# An antibody Fv against a CBS domain-containing protein

The target is a CBS domain-containing protein from Bacillota, possibly just one domain of it: MKSVKDIMTSDVSICHTNDQLSDAASMMKEKNVGAIPVCDDQGNLMGMVTDRDLVIRGYAAKKPDSTPIQQVMSDRMYSCTPDCSLEEASRIMAEHQVRRLPVVENGKLSGILSLGDLSTEEMSDHAAGVALQDISERPEVH

The starting binder is an antibody Fv with heavy-chain and light-chain variable domains: VH: EVQLQQSGTVLARPGTSVKMSCKASGYPLKEYATHWVKQRPGQGLEWIGSIHLSLRSINYKQKFKGKAKLTAVTSASTAYMEVNSLTNEDSAVYYCTRLTTPYDDSYWGQGTLVTVSA VL: DIQMTQTTSSLSASLGDRVTIGCRASQDISQSLNWYQQKPDGAVRLLIYYTDELASGVPSRFSGSGSGTHFSLTISNLEQEDIGTYFCHQFYTKRWTFGSGTKLEIK

Folding the sequences together gives this model.
Amino acid sequence: MKSVKDIMTSDVSICHTNDQLSDAASMMKEKNVGAIPVCDDQGNLMGMVTDRDLVIRGYAAKKPDSTPIQQVMSDRMYSCTPDCSLEEASRIMAEHQVRRLPVVENGKLSGILSLGDLSTEEMSDHAAGVALQDISERPEVH
Amino acid sequence: EVQLQQSGTVLARPGTSVKMSCKASGYPLKEYATHWVKQRPGQGLEWIGSIHLSLRSINYKQKFKGKAKLTAVTSASTAYMEVNSLTNEDSAVYYCTRLTTPYDDSYWGQGTLVTVSA
Amino acid sequence: DIQMTQTTSSLSASLGDRVTIGCRASQDISQSLNWYQQKPDGAVRLLIYYTDELASGVPSRFSGSGSGTHFSLTISNLEQEDIGTYFCHQFYTKRWTFGSGTKLEIK
């Protein structure tokens, strides 16, 4: 049975808590993603920053581009471990309506699992199919 | 709506242990860090440690490693701290707390008073 | 661990005064610093978050400034209700640290 570590992206583009909102926006544009993990100097996962965070907590709140990411990022964390099953990962993504799930071991980021990674692998129809169908019925949101 | 409700006052003897609780309501406990803070009478706030269930992350201030033990039970929506080998220096109010994103609010339990005496 | 230093342990001032409370970090913490007020009954209230942002319901006579390693809390036009102890708090890392506190008294 395949696990998350077998299909995840382990070379993950991240932001540091002190990076600017504009750095996050540029990385989202370059990598074509809507969510980026945010880590501290020691590699601890501190949160996720999303394009929605940048719009709502950044732009709408009239924050300058130079605002540190930590001020706008999401600190609510849901993750899976490298040994997590693809079915469990699919359930977490469906429950939280996310396209990217951080893979964490002892508080440190090990990788990231995308909805695309799941769609290219054989998965249980019940759990995986529900997650993919629910998310894909929307305009692309990262 | 978000509340942290702590267990009641404890009178304890030296050398024993105390386990106190912090019940979280209004949010999913496992998805946020819960921090514990000590305050001796007339003294400042001293961070003890934190626990985050989803990240499987437990962090302690060095002096509390082995002295305090942090746990949490998702089904009970409750975080716990156990302090062992009690001495008079452990007599304090102990708080549990959580910050919100973007850190514009904080939630503090009401505190648990622990008094250690012979 | 990051040490947070409040060198002034108590401060005495008159009503209407402007007071400034300092806090220093042992390393660069960017702007990841909060200020709390603790009333004599022990209740802890967030005043300033992320160095200079005013928390909801806090009077505008409170303000914060600083960056990196040096931070300050300023209370303009001191009022009787401002009596209490003020703590700085770094959350730059998961391992939090508080300053030792500055007790504010009215002459």

The heavy chain lies along the target's loop from Asp75 to Ser79 and reaches His96, Val104 and Gly107. The light chain meets the target's helical Gln70 and Gln71, along with loop residues including Asn18, Asn44, Met46 and Lys63. Numbering runs sequentially along each chain and follows no antibody scheme.

Every structure and binding outcome here is computed, with nothing measured. Each step modifies the best design so far and is compared with it.

## Along the target's Gln70 to Ser79 stretch

Step 1 puts arginine in place of heavy-chain Ser54 and is predicted to weaken binding greatly. The serine's backbone hydrogen-bonds to the target's Ser79, whereas the variant cannot be docked with confidence. A long, charged side chain may not fit where the two chains run so close. Serine stays.

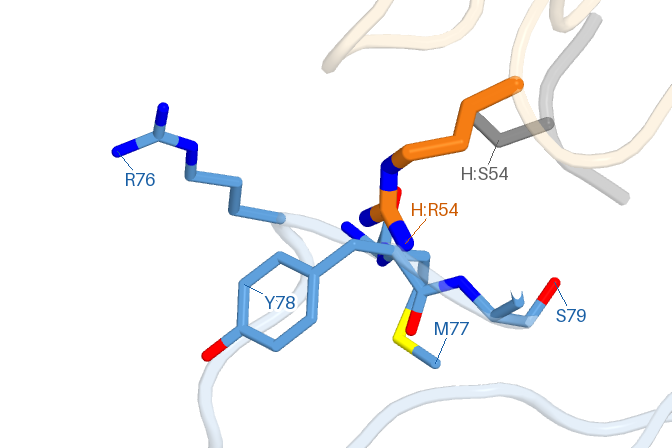
Arginine in place of heavy-chain Ser54, overlaid on the earlier pose near target Arg76 to Ser79, with the old side chain gray, the new one orange and target residues blue. The close-ups each come from a single predicted structure, whose polar contacts are dashed; some don't hold up in repeat predictions, and the text doesn't count them.

In step 2, aspartate in place of light-chain Tyr50 is predicted to strengthen binding. Tyrosine rests against the target's Gln70 and Gln71, and aspartate against Gln71 alone. Elsewhere, heavy-chain Ser54 gains a hydrogen bond to the target's Met77 backbone, while light-chain Tyr92 loses one to the target's Asp41. Removing the ring may let the Fv settle differently. Asp50 is carried forward.

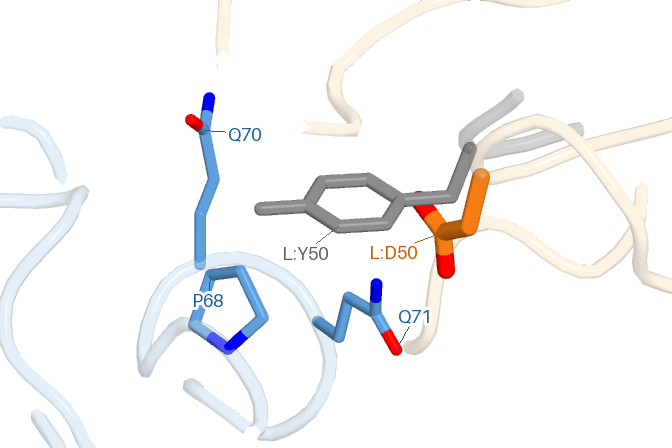
Aspartate in place of light-chain Tyr50, with target Pro68, Gln70 and Gln71.

Step 3 combines phenylalanine in place of heavy-chain Glu31 with serine in place of heavy-chain Leu55, and the predicted effect is strongly negative. Glu31 forms a salt bridge with the target's Arg76 and hydrogen bonds with His96 and the Met77 backbone. Leu55 nestles against the target's Met77 and Val104. The variant gives up both a charge pair and a hydrophobic side chain, and no reliable pose emerges. Neither substitution is kept.

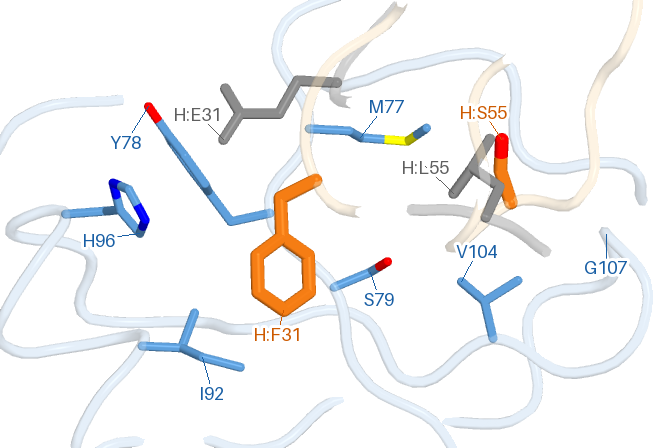
Phenylalanine and serine in place of heavy-chain Glu31 and Leu55, with target Met77, His96, Val104 and Gly107.

## CDR-L1, CDR-L3 and the heavy-chain loops

Step 4 puts tyrosine in place of Ser30, arginine in place of Tyr92 and asparagine in place of Thr93, all light-chain residues. This variant is far less likely to bind, by the model. Tyr30 leans on the target's Pro68, which serine only grazes, and Arg92 retains tyrosine's hydrogen bond and packing with the target's Asn18. Position 93 remains marginal. These contacts do not explain the drop, and the set is discarded.

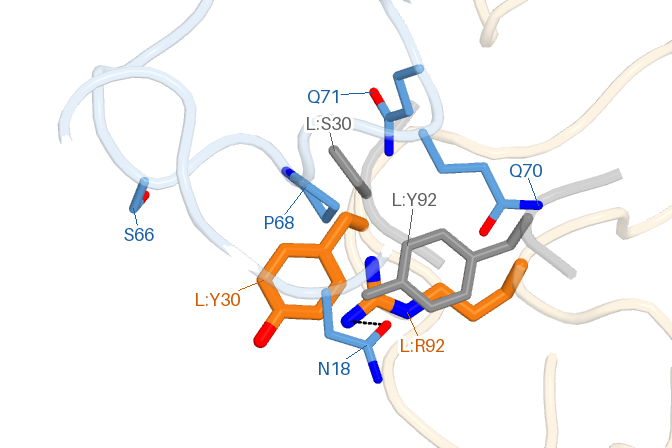
Arginine and tyrosine in place of light-chain Tyr92 and Ser30, with the old binder overlaid on the new pose near target Asn18 and Pro68.

Step 5 brings leucine in place of heavy-chain Tyr103, serine in place of light-chain Asp50 and isoleucine in place of light-chain Phe91. Together they are predicted to weaken binding. Ile91 keeps the backbone hydrogen bond to the target's Gln70 but lacks the ring's packing, and heavy-chain Glu31 loses its bond to the target's His96. Ser50 still meets the target's Gln71, and Leu103 adds only faint contact. Either loss could matter, and none of the substitutions is retained.

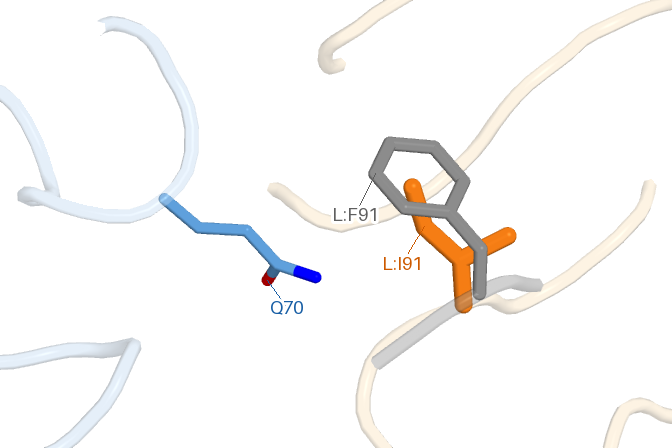
Isoleucine in place of light-chain Phe91, with target Gln70.

With arginine in place of heavy-chain His52 and valine in place of light-chain Lys94, step 6 is more likely to bind, by the model. Arg52 preserves histidine's packing on the target's Met77 and adds a hydrogen bond to the Asp75 backbone. Lys94 lies against the target's Asn44 and Met46, while Val94 keeps Asn44 and makes a backbone hydrogen bond to Asp40. The new bonds may explain the gain, though neither substitution can be credited alone. Both are carried forward.

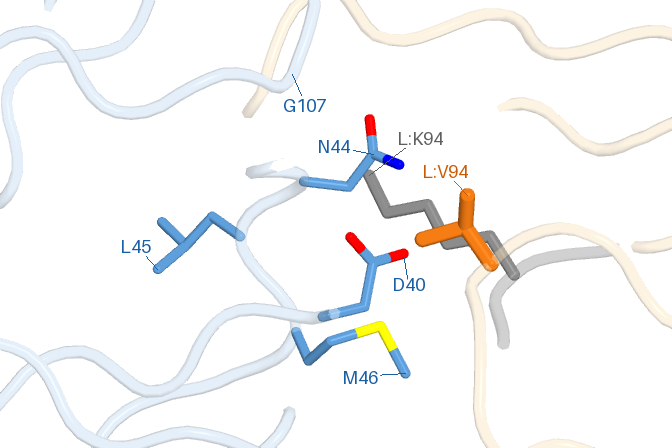
Valine in place of light-chain Lys94, with target Asp40, Asn44 and Met46.

For step 7, glycine in place of light-chain Ser30, the predicted effect is large and negative. Serine now sits against the target's Asn18, and with glycine the binding pose becomes uncertain. Glycine removes that side chain and may also loosen the loop. Serine remains.

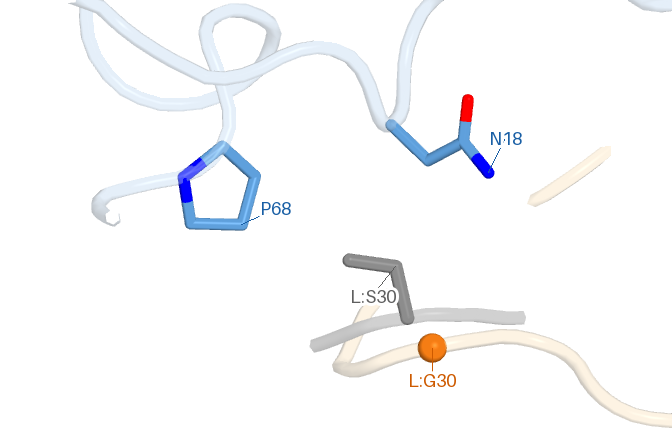
Glycine in place of light-chain Ser30, overlaid on the earlier pose near target Asn18 and Pro68.

## Around the target's Arg76 and its glutamine pair

Step 8, proline in place of heavy-chain Arg52 and leucine in place of heavy-chain Thr100, is predicted to weaken binding sharply. Arg52 engages the target's Asp75 and Met77, while Thr100 only brushes Asp75. The variant has no dependable pose. Proline cannot donate arginine's hydrogen bond and may distort the loop, although leucine could also contribute. Both are dropped.

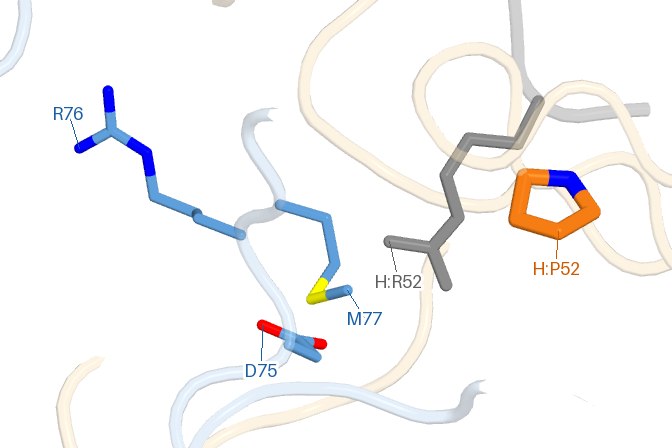
Proline in place of heavy-chain Arg52, with target Asp75, Arg76 and Met77.

Step 9 puts aspartate in place of both heavy-chain Glu31 and light-chain Val94, making binding far less likely, by the model. No convincing complex forms. Asp31 keeps the charge but may be too short to pair with the target's Arg76, and Asp94 could be repelled by the target's Asp40, to which Val94 hydrogen-bonds. The pair is set aside.

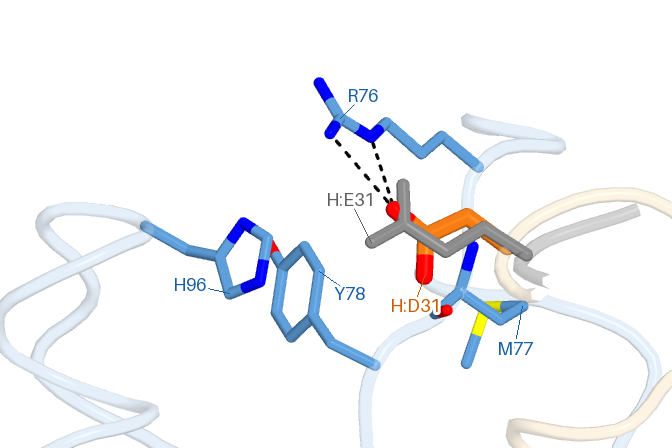
Aspartate in place of heavy-chain Glu31, with target Arg76, Met77, Tyr78 and His96.

In step 10, asparagine in place of light-chain Ser32 has a strongly negative predicted effect. Serine hydrogen-bonds to the target's Gln70, which asparagine scarcely reaches, and light-chain Tyr92 shifts its hydrogen bond from the target's Asn18 to Asp41. Polarity alone seems insufficient here, with size and geometry also counting. Serine is retained.

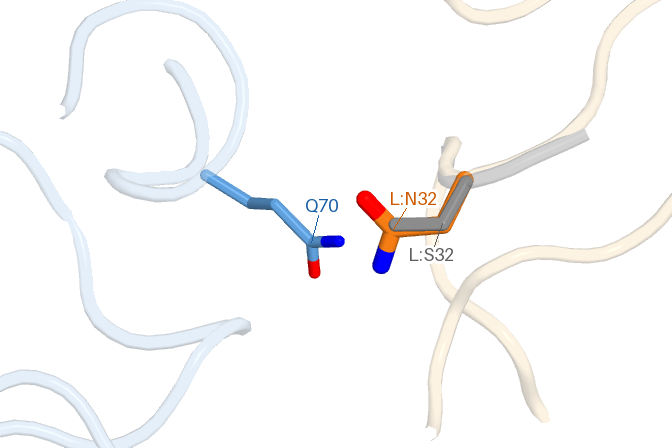
Asparagine in place of light-chain Ser32, with target Gln70.

Step 11, leucine in place of heavy-chain Tyr32, leaves predicted binding about the same. Both side chains lie against the target's Arg76, and heavy-chain Pro28 joins them in touching it. The aromatic ring appears dispensable, but with no gain the design keeps tyrosine.

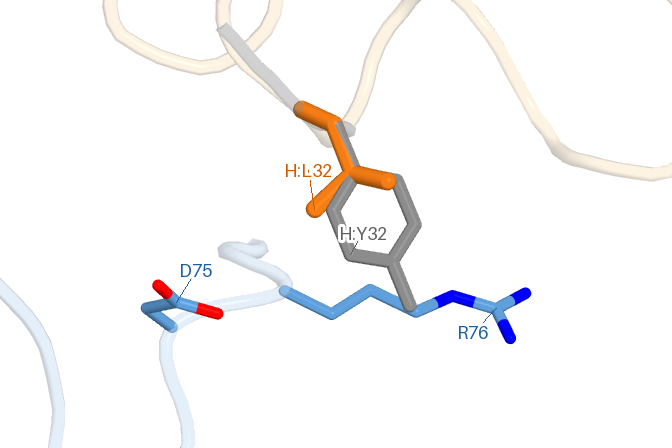
Leucine in place of heavy-chain Tyr32, with target Asp75 and Arg76.

Phenylalanine in place of light-chain Gln31, in step 12, is predicted to weaken binding. Both residues contact the target's Pro68, but only glutamine hydrogen-bonds to its Gln71. That bond probably accounts for the difference, and glutamine stays.

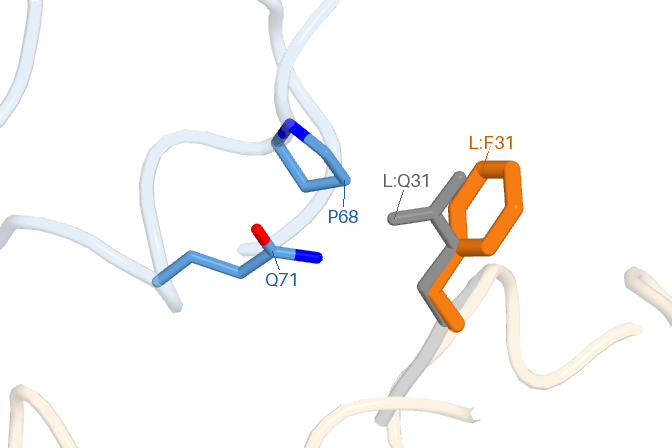
Phenylalanine in place of light-chain Gln31, with target Pro68 and Gln71.

Step 13 puts leucine in place of heavy-chain Glu31, and the design is much less likely to bind, by the model. Leucine preserves the packing on the target's Arg76 and Tyr78 and the backbone hydrogen bond with Met77, but loses the salt bridge to Arg76. This points to the charge pair as important, consistent with the phenylalanine and shorter aspartate variants. Glutamate is kept.

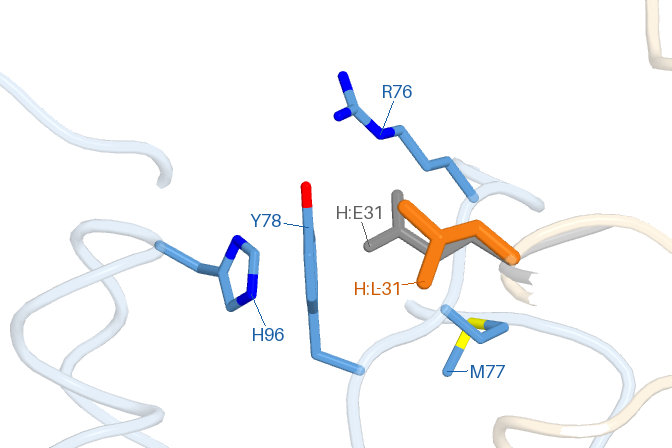
Leucine in place of heavy-chain Glu31, with target Arg76, Met77 and Tyr78.

## CDR-H3 and the light-chain contacts

Step 14 introduces glycine in place of Arg56, histidine in place of Thr100 and asparagine in place of Thr101, all heavy-chain residues. The predicted effect is positive. Gly56 gives up arginine's contact with the target's Thr81, and Asn101 gives up threonine's packing on Met73 and Asp75 and its hydrogen bonds to Asp75. His100 remains peripheral, while heavy-chain Tyr103 gains contact with the target's Arg57. CDR-H3 may sit more favorably, but the contacts do not readily explain the gain. All three are carried forward.

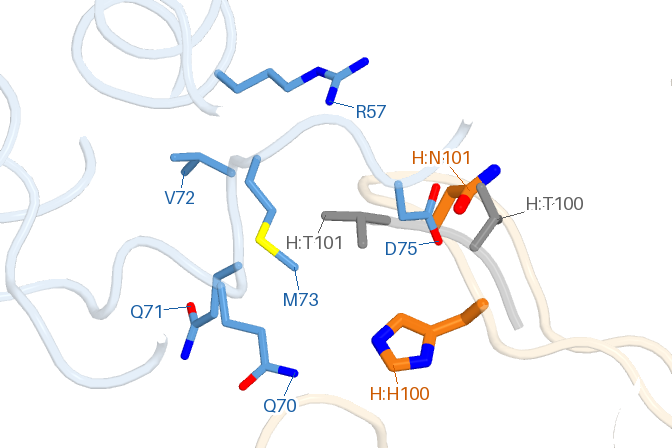
Asparagine and histidine in place of heavy-chain Thr101 and Thr100, with target Arg57, Met73 and Asp75.

In step 15, valine in place of light-chain Ser32 is predicted to weaken binding greatly. Valine touches the target's Gln70 but has no hydroxyl to hydrogen-bond with it. As with asparagine, losing this bond accompanies a large drop, suggesting that it matters. Serine stays.

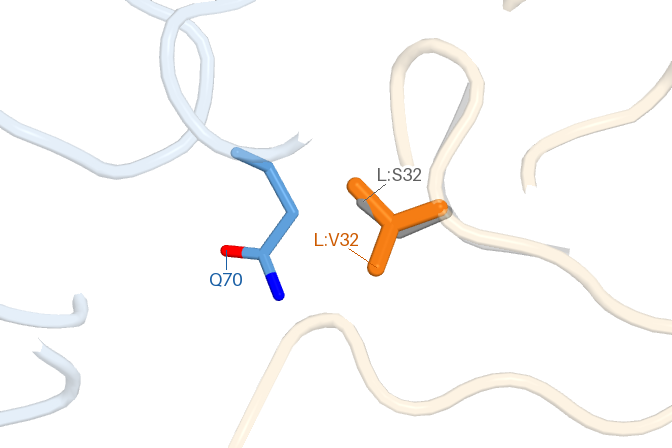
Valine in place of light-chain Ser32, with target Gln70.

Step 16 pairs serine in place of heavy-chain Pro102 with arginine in place of light-chain Val94, for a strongly negative predicted effect. Pro102 rests on the target's Arg57 and Val72, and Val94 now lies against its Asn44 and Met46. The variant cannot be placed reliably, and either substitution could be responsible. Neither is adopted.

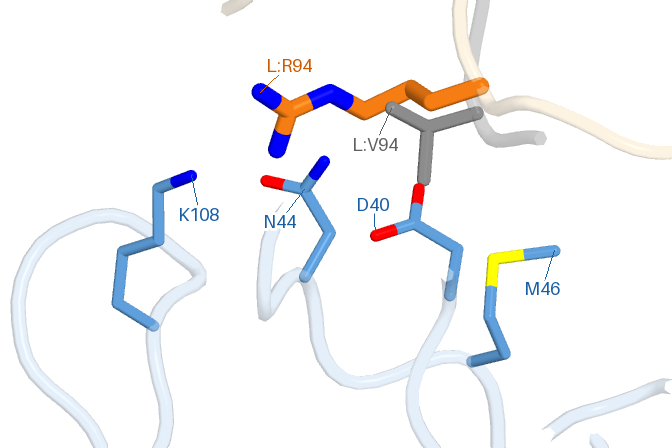
Arginine in place of light-chain Val94, overlaid on the earlier pose near target Asp40, Asn44 and Met46.

Step 17 makes only the substitution of arginine in place of light-chain Val94, which is far less likely to bind, by the model. Valine's fit against the target's Asn44 and Met46 again gives way to an uncertain pose. Arginine is therefore enough to cause such a drop, leaving the effect of Ser102 unknown. Since the starting lysine is accommodated, the bulky guanidinium group is a likelier cause than charge alone. Valine remains.

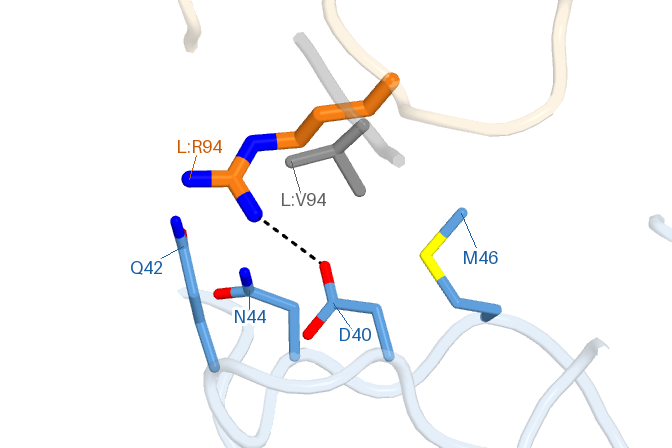
Arginine in place of light-chain Val94, with target Asp40, Gln42, Asn44 and Met46.

## The whole interface

The best design overall comes from step 14 and is far more likely to bind than the start, by the model, with a confidently predicted interface. It carries heavy-chain Arg52, Gly56, His100 and Asn101, and light-chain Asp50 and Val94.

Its sequence is: VH: EVQLQQSGTVLARPGTSVKMSCKASGYPLKEYATHWVKQRPGQGLEWIGSIRLSLGSINYKQKFKGKAKLTAVTSASTAYMEVNSLTNEDSAVYYCTRLHNPYDDSYWGQGTLVTVSA VL: DIQMTQTTSSLSASLGDRVTIGCRASQDISQSLNWYQQKPDGAVRLLIYDTDELASGVPSRFSGSGSGTHFSLTISNLEQEDIGTYFCHQFYTVRWTFGSGTKLEIK

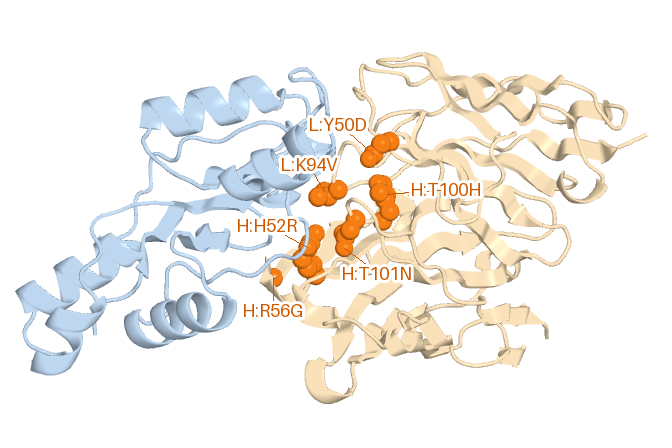
The final complex, with the target pale blue, the binder pale orange and side chains that differ from the start as orange spheres.

Along the target's Asp75 to Ser79 loop, the predictions favor heavy-chain glutamate at 31 to pair with Arg76 and a small serine at 54 beside the backbone. Heavy-chain Arg52 and Leu55 cover the target's Met77, and Pro102 and Tyr103 meet its Arg57, though none of these is varied alone. Heavy-chain position 32 accepts tyrosine or leucine.

At the target's Gln70 and Gln71, the predictions favor well-fitted hydrogen-bonding partners, namely light-chain Ser32 and Gln31, with aspartate rather than tyrosine at light-chain 50. Light-chain Ser30 is preferred near the target's Asn18, and compact Val94 suits its Asn44 and Met46.

The predictions argue against arginine at heavy-chain 54 or light-chain 94, glycine at light-chain 30, and trading the salt bridge to Arg76 or the side-chain hydrogen bonds to the target's glutamines for hydrophobic contact.